The target was a TetR/AcrR family transcriptional regulator from Bacteroides fragilis, with this sequence: MDMEQVCDMAVALFRHQGIRATRMEDVRMSLDISKDVFYGAFPDKEALLWECIQSEIKREEEVIERLRLRMGSPLKFIIKLYSHSMRYFGSFHVSFFRDLRRYPRCHAELNRPYCNIEDEI

The starting design was a 71-residue helical minibinder: MEPERLRERIRELLRRARETDDEEEAARIGLRLQIAAFRLRVHTGGGASEEVEESMREANEAAAEALRRFL

This is the structural model for those sequences.
């Protein structure tokens, strides 16, 4: 089972339609993963959401570092990072935020003062 | 962070964005505004007031104006 592929599919659905509307079976079946393998890794929706949050944090850190290395100046770096962040943070449907409060561990993780994009700039 | 402190941070960042004449600073403020607004939406469950949505539009406009000089 490709964990990154699972998180990419689930994140896309969570962002587009919210967490309640995204069924774990929809993610599993879309990627043709067996029930034993999938639910062995993700016992419930909060477990899947948690892994998605960790995967997205790691990916955003990699994007920031790639932009820092590839941009020729601090100004170009900040402009490109801003453009990326507009697309990223602007793509969340209101249902995502409404639903997130049902998942206390995940909610706390996204409220942590160390959600680290701001600190890395 | 408590929603009231996040709202105050957003207001302060908007004030600085309007006062700055430095393109790099404006872009950094815009980025910080997007993060603060996202965190506020997490706190409020997406039922954020018209004030939060207007703050996002103002931040985007300020950052877009700074970027126009680059293009």
């Amino acid at each position: 089972m490709d964990m990154e592929q699972v998180c990419d599919m689930a994140v896309a659905l969570f962002r587009h339609q919210g967490i309640r509307a995204t069924r774990m079976e929809d993610v599993r079946m879309s990627l043709d993963i067996s029930k034993d393998v999938f639910y062995g890794a993700f016992p419930d929706k909060e477990a899947l959401l948690w892994e998605c949050i960790q995967s997205e944090i790691k990916r955003e850190e990699e994007v920031i570092e790639r932009l820092r290395l590839r941009m020729g100046s601090p100004l170009k770096f900040i402009i490109k990072l801003y453009s990326h962040s507009m697309r990223y943070f602007g793509s969340f449907h209101v249902s995502f935020f409404r639903d997130l409060r049902r998942y206390p561990r995940c909610h706390a993780e996204l409220n942590r003062p160390y959600c680290n994009i701001e600190d890395e700039i | 962070m408590e929603p009231e402190r996040l709202r105050e941070r957003i207001r302060e960042l908007l004030r600085r964005a309007r006062e700055t004449d430095d393109e790099e600073e404006a872009a950094r403020i815009g980025l910080r505004l997007q993060i603060a607004a996202f965190r506020l939406r997490v706190h409020t469950g997406g039922g954020a007031s018209e004030e939060v949505e207007e703050s996002m539009r103002e931040a985007n406009e300020a950052a877009a104006e700074a970027l126009r000089r680059f293009l």

The site was a largely helical, hydrophobic surface of the target. The binder's second helix ran from target residues L75 and I78, past L81, I117 and I121, to an aromatic cluster of F89, F92 and F97. Its third helix lay against target I79 and Y82. All structures and outcomes described here were computed, and none was measured. Each variant carried one mutation and was compared with the working design, the best one up to that point.

## Variant 1: E24H

Computationally, the binder carrying E24H bound comparably to the starting design. In the second helix, E24 had rested against target L75, and the histidine reached both L75 and I78. The added contact brought no clear benefit, and the glutamate was kept.

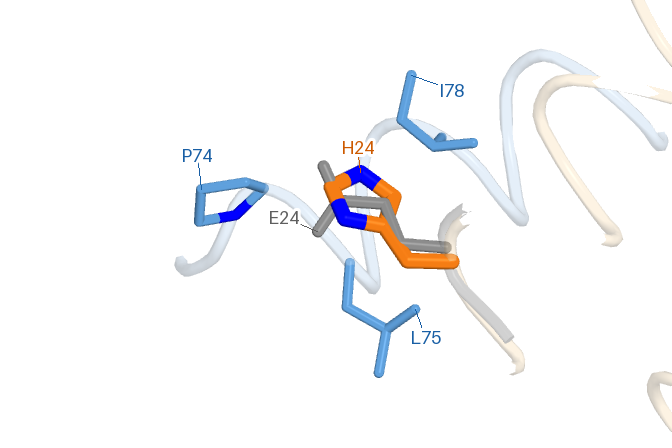
Binder mutation E24H near target P74, L75 and I78, with the old side chain in gray, the new one in orange and target residues in blue. Here and below, any dashes link polar atoms that lie close in one sampled model; the discussion ignores those that don't recur across predictions.

## Variant 2: V42M

Against the working design, V42M likely won on binding. Near the end of the second helix, V42 had contacted target F97, L100 and L110. Methionine kept F97, L110 and the backbone hydrogen bond to H107, and exchanged L100 for side-chain contact with H107 and N111. Binder R39 also gained a hydrogen bond to N111. The longer, flexible side chain probably filled this space better than branched valine. V42M was carried forward.

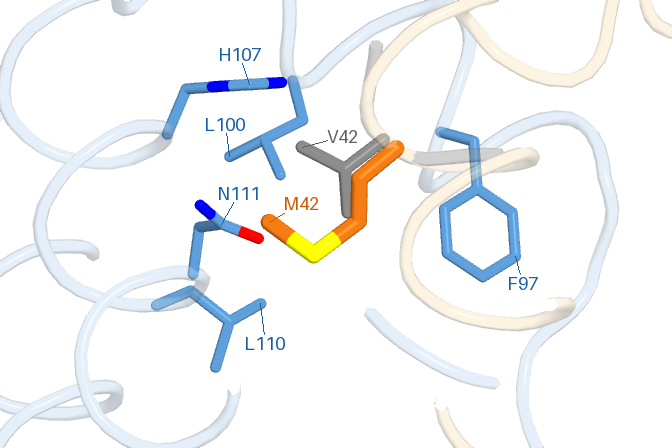
V42M with target F97, L100, H107, L110 and N111.

## Variant 3: R28D

When edited by R28D, the binder was predicted to bind far less strongly. R28, in the second helix, had lain against target I78 and hydrogen-bonded to the backbone of I121. The variant could not be placed reliably on the target. Aspartate is short and cannot donate that bond, so it plausibly failed at both roles. The mutation was dropped.

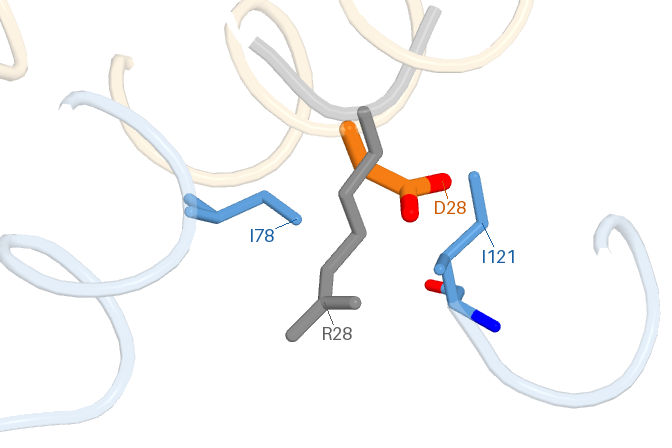
R28D with target I78 and I121, the variant laid onto the earlier design's pose.

## Variant 4: F38Y

With F38Y in place, the binder underperformed the working design by a wide predicted margin. F38 had projected from the second helix into target F89, F92, F97 and Y114, whereas the tyrosine variant had no dependable binding geometry. The only chemical difference was a hydroxyl, which suggested that the aromatic pocket lacked room or a polar partner for it. F38 stayed.

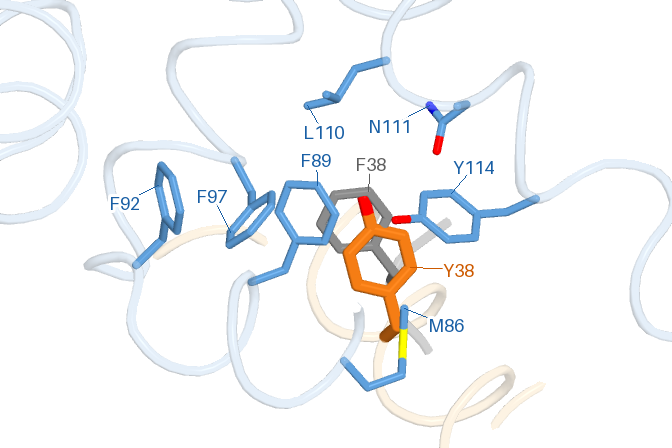
F38Y among target M86, F89, F92, F97, L110, N111 and Y114.

## Variant 5: L67F

Due to L67F, the modelled interaction was reinforced. Both residues at this third-helix position contacted target I79 and Y82, and binder F38 additionally reached L110 in the variant. Since the local partners were unchanged, the broader ring may simply have covered them more fully. L67F joined V42M in the working design.

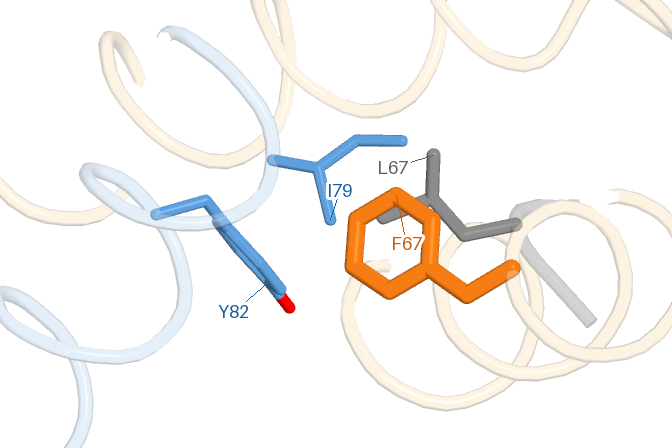
L67F with target I79 and Y82.

## Variant 6: L31F

In the computation, the L31F binder bound about as well as the working design. L31, midway along the second helix, had touched target L81 and I121, and phenylalanine added S85 and I117. However, binder R28 lost its side-chain contact with I121, and R32 lost its hydrogen bond to that residue's backbone. These gains and losses may have cancelled out. Leucine was retained.

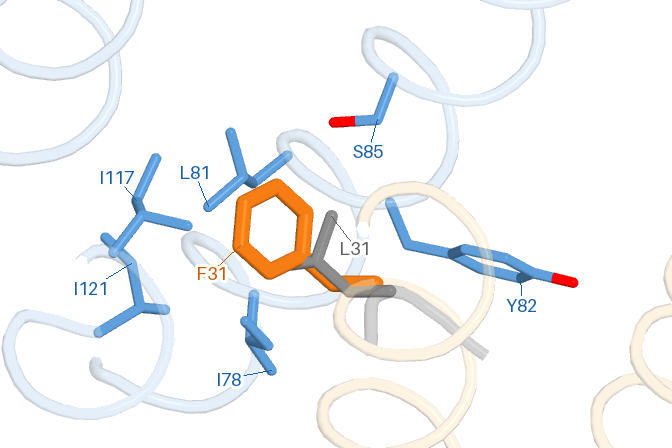
L31F with target I78, L81, Y82, S85, I117 and I121.

## Variant 7: A27Y

Against the working design, A27Y likely lost heavily on binding. The methyl group of A27, in the second helix, had sat against target I78 and I79. With tyrosine, the arrangement of the complex became uncertain. The helix probably approached the target too closely here to admit a large ring, and the mutation was rejected.

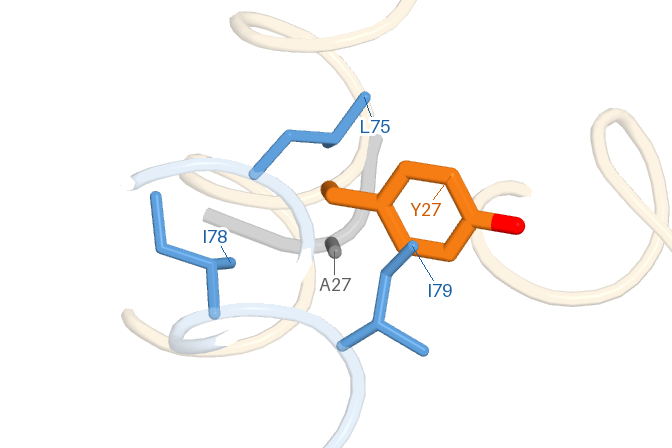
A27Y with target L75, I78 and I79.

## Variant 8: R32K

With the R32K mutation, the binder was expected to bind about as strongly as before. R32, in the second helix, had touched target I121 and hydrogen-bonded to its backbone. Lysine lost the bond but lay against both E118 and I121. A long, positively charged side chain of either kind appeared adequate beside this acidic stretch, and arginine remained.

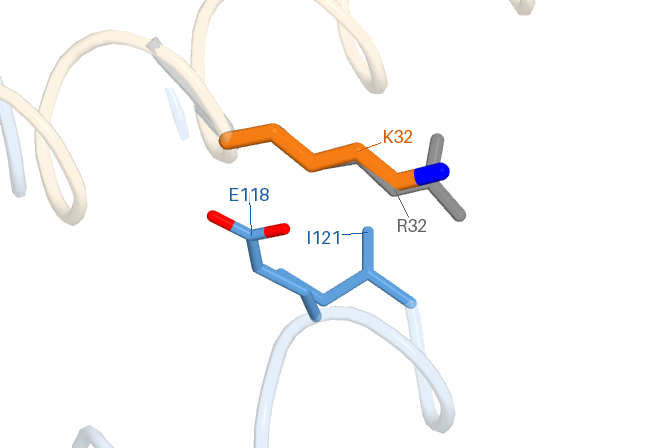
R32K with target E118 and I121.

## Variant 9: F67H

With F67H in place, the binder fell short of the working design in predicted binding. Histidine kept the contact with target Y82 but lost I79, as did binder A27. Taken with L67F, this suggested that the position benefited from a large nonpolar surface, which a smaller, polar ring did not supply. F67 was kept.

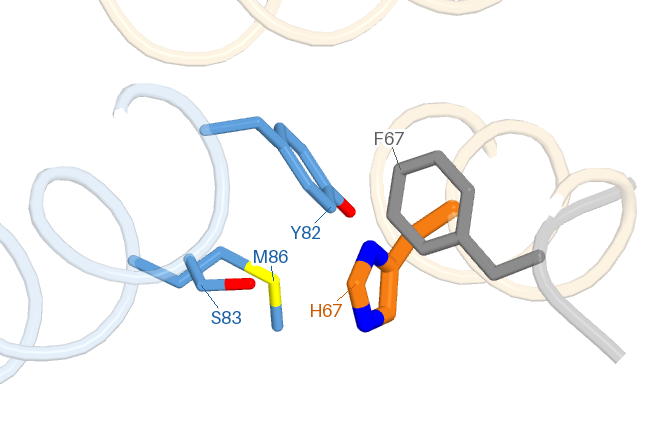
F67H with target Y82, S83 and M86, the old binder laid onto the new pose.

## Variant 10: L13V

Due to L13V, the computed interaction was severely undermined. Neither residue at this first-helix position made lasting contact with the target. Elsewhere, binder R32 lost its hydrogen bond to the I121 backbone, and E23 and Q34 lost contact with L75 and S85, respectively. Valine is smaller and less suited to helices, so it may have disturbed the binder's own fold, although the contacts did not establish this. L13 was retained.

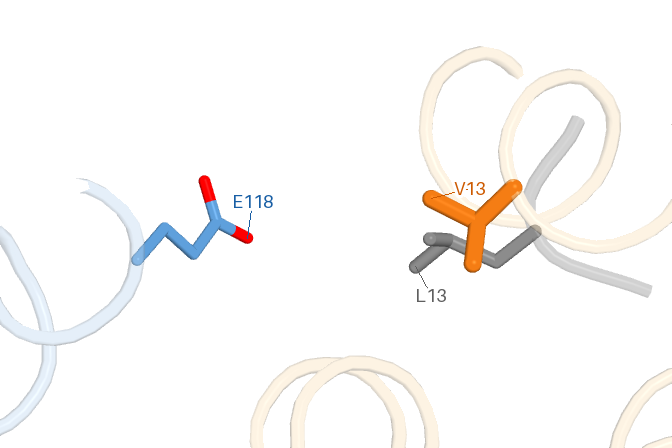
L13V with target E118.

## Variant 11: G47D

Computationally, the binder carrying G47D compared very favorably with the working design. G47, in the loop between the second and third helices, had no persistent target contact, and aspartate only grazed target R101. Elsewhere, binder R32 gained a hydrogen bond to the E118 backbone, M42 reached Y114 and F67 reached I78, while E24 and A27 lost contacts in the L75 to I79 region.

Attraction to the positive R101 or a less flexible loop could have contributed, but so slight a direct contact did not explain the size of the gain. G47D was carried forward with V42M and L67F.

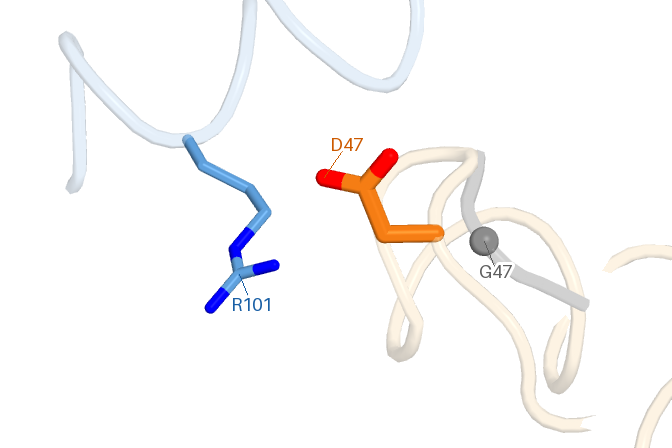
G47D with target R101.

## Variant 12: H43F

Against the working design, H43F likely tied on binding. Late in the second helix, H43 had hydrogen-bonded to target N111. Phenylalanine instead rested on H107 and N111, while binder R39 picked up a hydrogen bond to N111. The new contacts may have offset the lost bond. Histidine stayed.

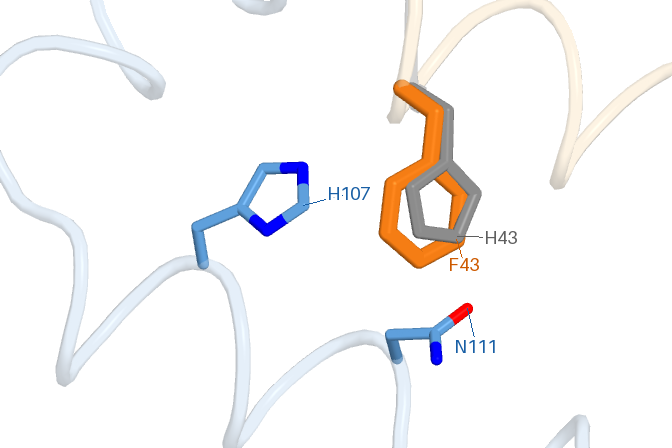
H43F with target H107 and N111.

## Variant 13: Q34P

Once edited by Q34P, the binder was predicted to bind much less strongly. Q34 had contacted target Y82, S85 and F89, and proline exchanged Y82 for M86. Further along the helix, binder R28 lost both I78 and its bond to the I121 backbone, and L31 also lost I78. Proline lacks the amide hydrogen that a helix needs, so it probably distorted the middle of the main binding helix. It was not adopted.

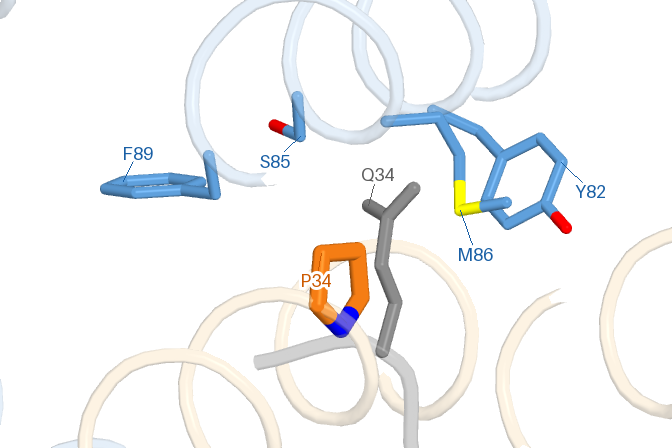
Q34P with target Y82, S85, M86 and F89.

## Variant 14: M42L

With M42L in place, the modelled binder underperformed the working design. Leucine preserved the contacts with target F97, L110 and N111 and the backbone bond to H107, but did not reach Y114. Both valine and leucine had now fared worse than methionine, consistent with a preference for a long, unbranched side chain. M42 remained.

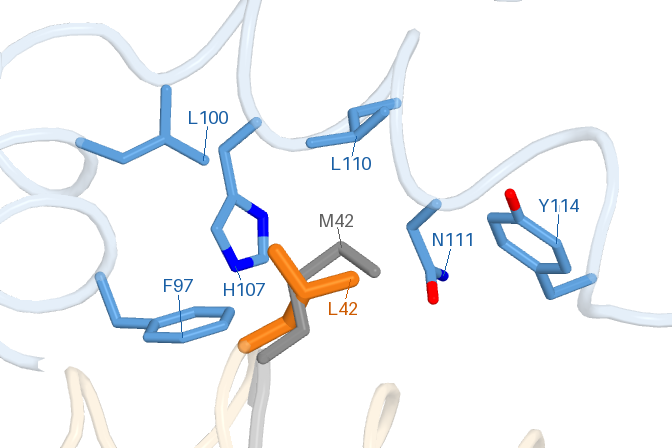
M42L with target F97, L100, H107, L110, N111 and Y114.

## Variant 15: R28F

Due to R28F, the predicted interaction was greatly weakened. Phenylalanine only brushed target I78 and could not reproduce arginine's hydrogen bond to the I121 backbone. Binder L31 also lost I78 and I121, and R32 lost its bond to E118. As both an acidic and an aromatic replacement had fared badly, arginine's combination of reach and hydrogen-bond donation seemed to matter. R28 was kept.

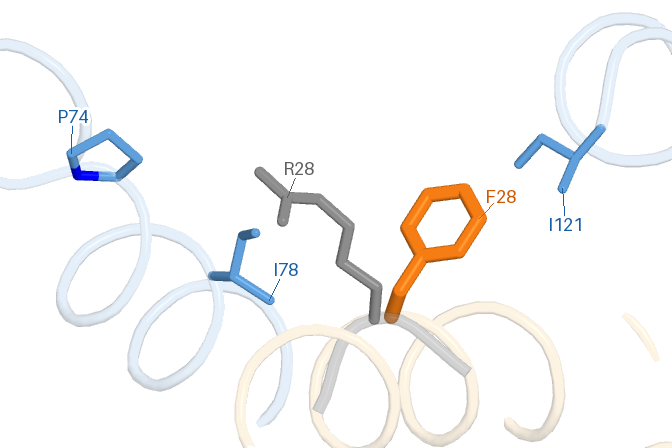
R28F with target P74, I78 and I121.

## Variant 16: L31Q

The binder carrying L31Q compared very unfavorably with the working design in computed binding. L31 had been nestled among target I78, L81, Y82 and I121, and the glutamine variant yielded no trustworthy placement. Because phenylalanine had been tolerated, the likely problem was the burial of a polar amide in a hydrophobic patch. The mutation was discarded.

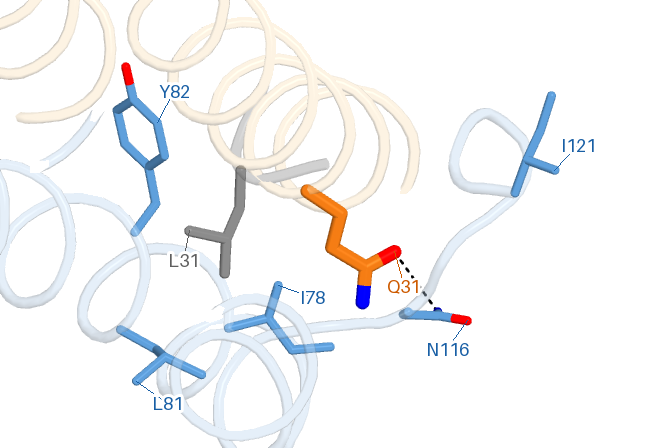
L31Q with target I78, L81, Y82, N116 and I121.

## Variant 17: L71H

Against the working design, L71H likely lost on binding. The binder's C-terminal leucine had leaned on target Y82, whereas histidine held no consistent contact. Binder R28 and R32 also lost their hydrogen bonds to the target backbone. A nonpolar terminal residue may have helped to seat the whole binder, and L71 was retained.

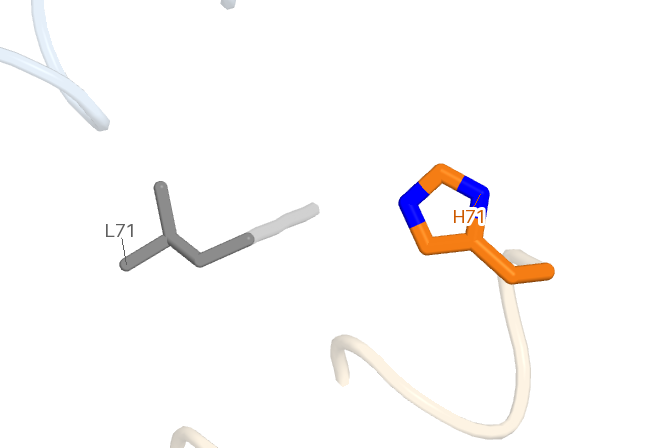
L71H, with the old binder laid onto the new pose and no target residue close enough to be drawn.

## Variant 18: R39Q

When edited by R39Q, the binder was expected to bind about as strongly as the working design. R39, in the second helix, had lain against target Y114 and C115. Glutamine gave up C115 but kept Y114 and hydrogen-bonded to its backbone. A positive charge therefore seemed dispensable here, but with no clear gain, arginine stayed.

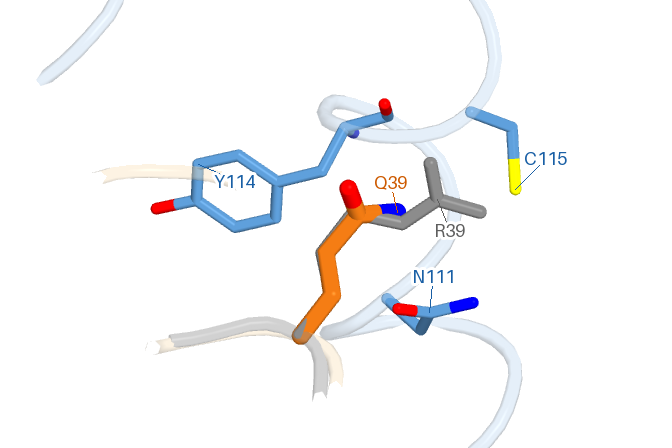
R39Q with target N111, Y114 and C115.

## Variant 19: A27K

With A27K in place, the binder fell far below the working design in predicted binding. A27 had only lightly touched target L75 and I78. Lysine contacted L75, and the binder shifted on the target: R28 lost I78 and its bond to I121, and R9 lost a salt bridge to E118. New hydrogen bonds from binder Q34 to target I79 and S83 did not compensate. As with tyrosine, a large side chain apparently could not fit here, and alanine was kept.

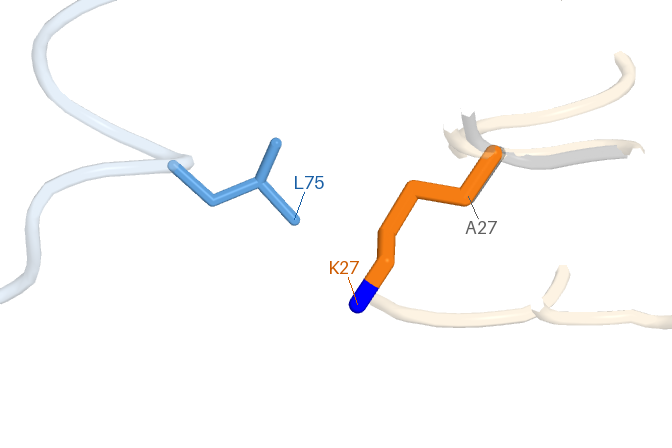
A27K with target L75, the old binder laid onto the new pose.

## Final design

The best design overall combined V42M, G47D and L67F, and had this sequence: MEPERLRERIRELLRRARETDDEEEAARIGLRLQIAAFRLRMHTGGDASEEVEESMREANEAAAEAFRRFL

It was predicted to bind far better than the starting design, and its interface was modelled with confidence.

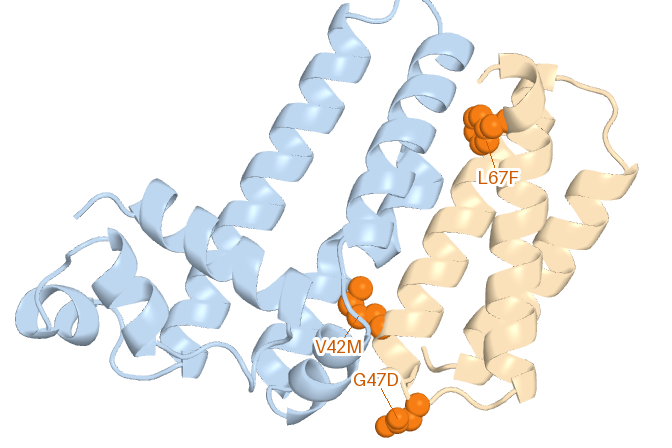
The final complex, with the target in pale blue, the binder in pale orange and the side chains that differ from the start as orange spheres.

## What the predictions favored

The predictions favored an unbroken second helix presenting nonpolar side chains to the target. Binder position 31 took leucine or phenylalanine near target L81 and I121. Position 38 favored phenylalanine in the pocket formed by F89, F92, F97 and Y114, and position 42 favored methionine near F97, L110 and Y114. Toward the binder's C-terminus, F67 and L71 supplied the preferred hydrophobic cover for target Y82, with F67 also covering I78 and I79.

Among polar residues, binder R28 was favored for reaching across target I78 to the I121 backbone. Aspartate at loop position 47, near target R101, gave a large predicted gain of uncertain origin. Binder positions 24, 32, 39 and 43 each tolerated the substitution tried.

The predictions disfavored bulk at binder position 27, polar replacements at 31, 38, 67 and 71, branched residues at 42 and proline at 34. They also disfavored shortening L13 to valine, even though that residue made no lasting contact with the target.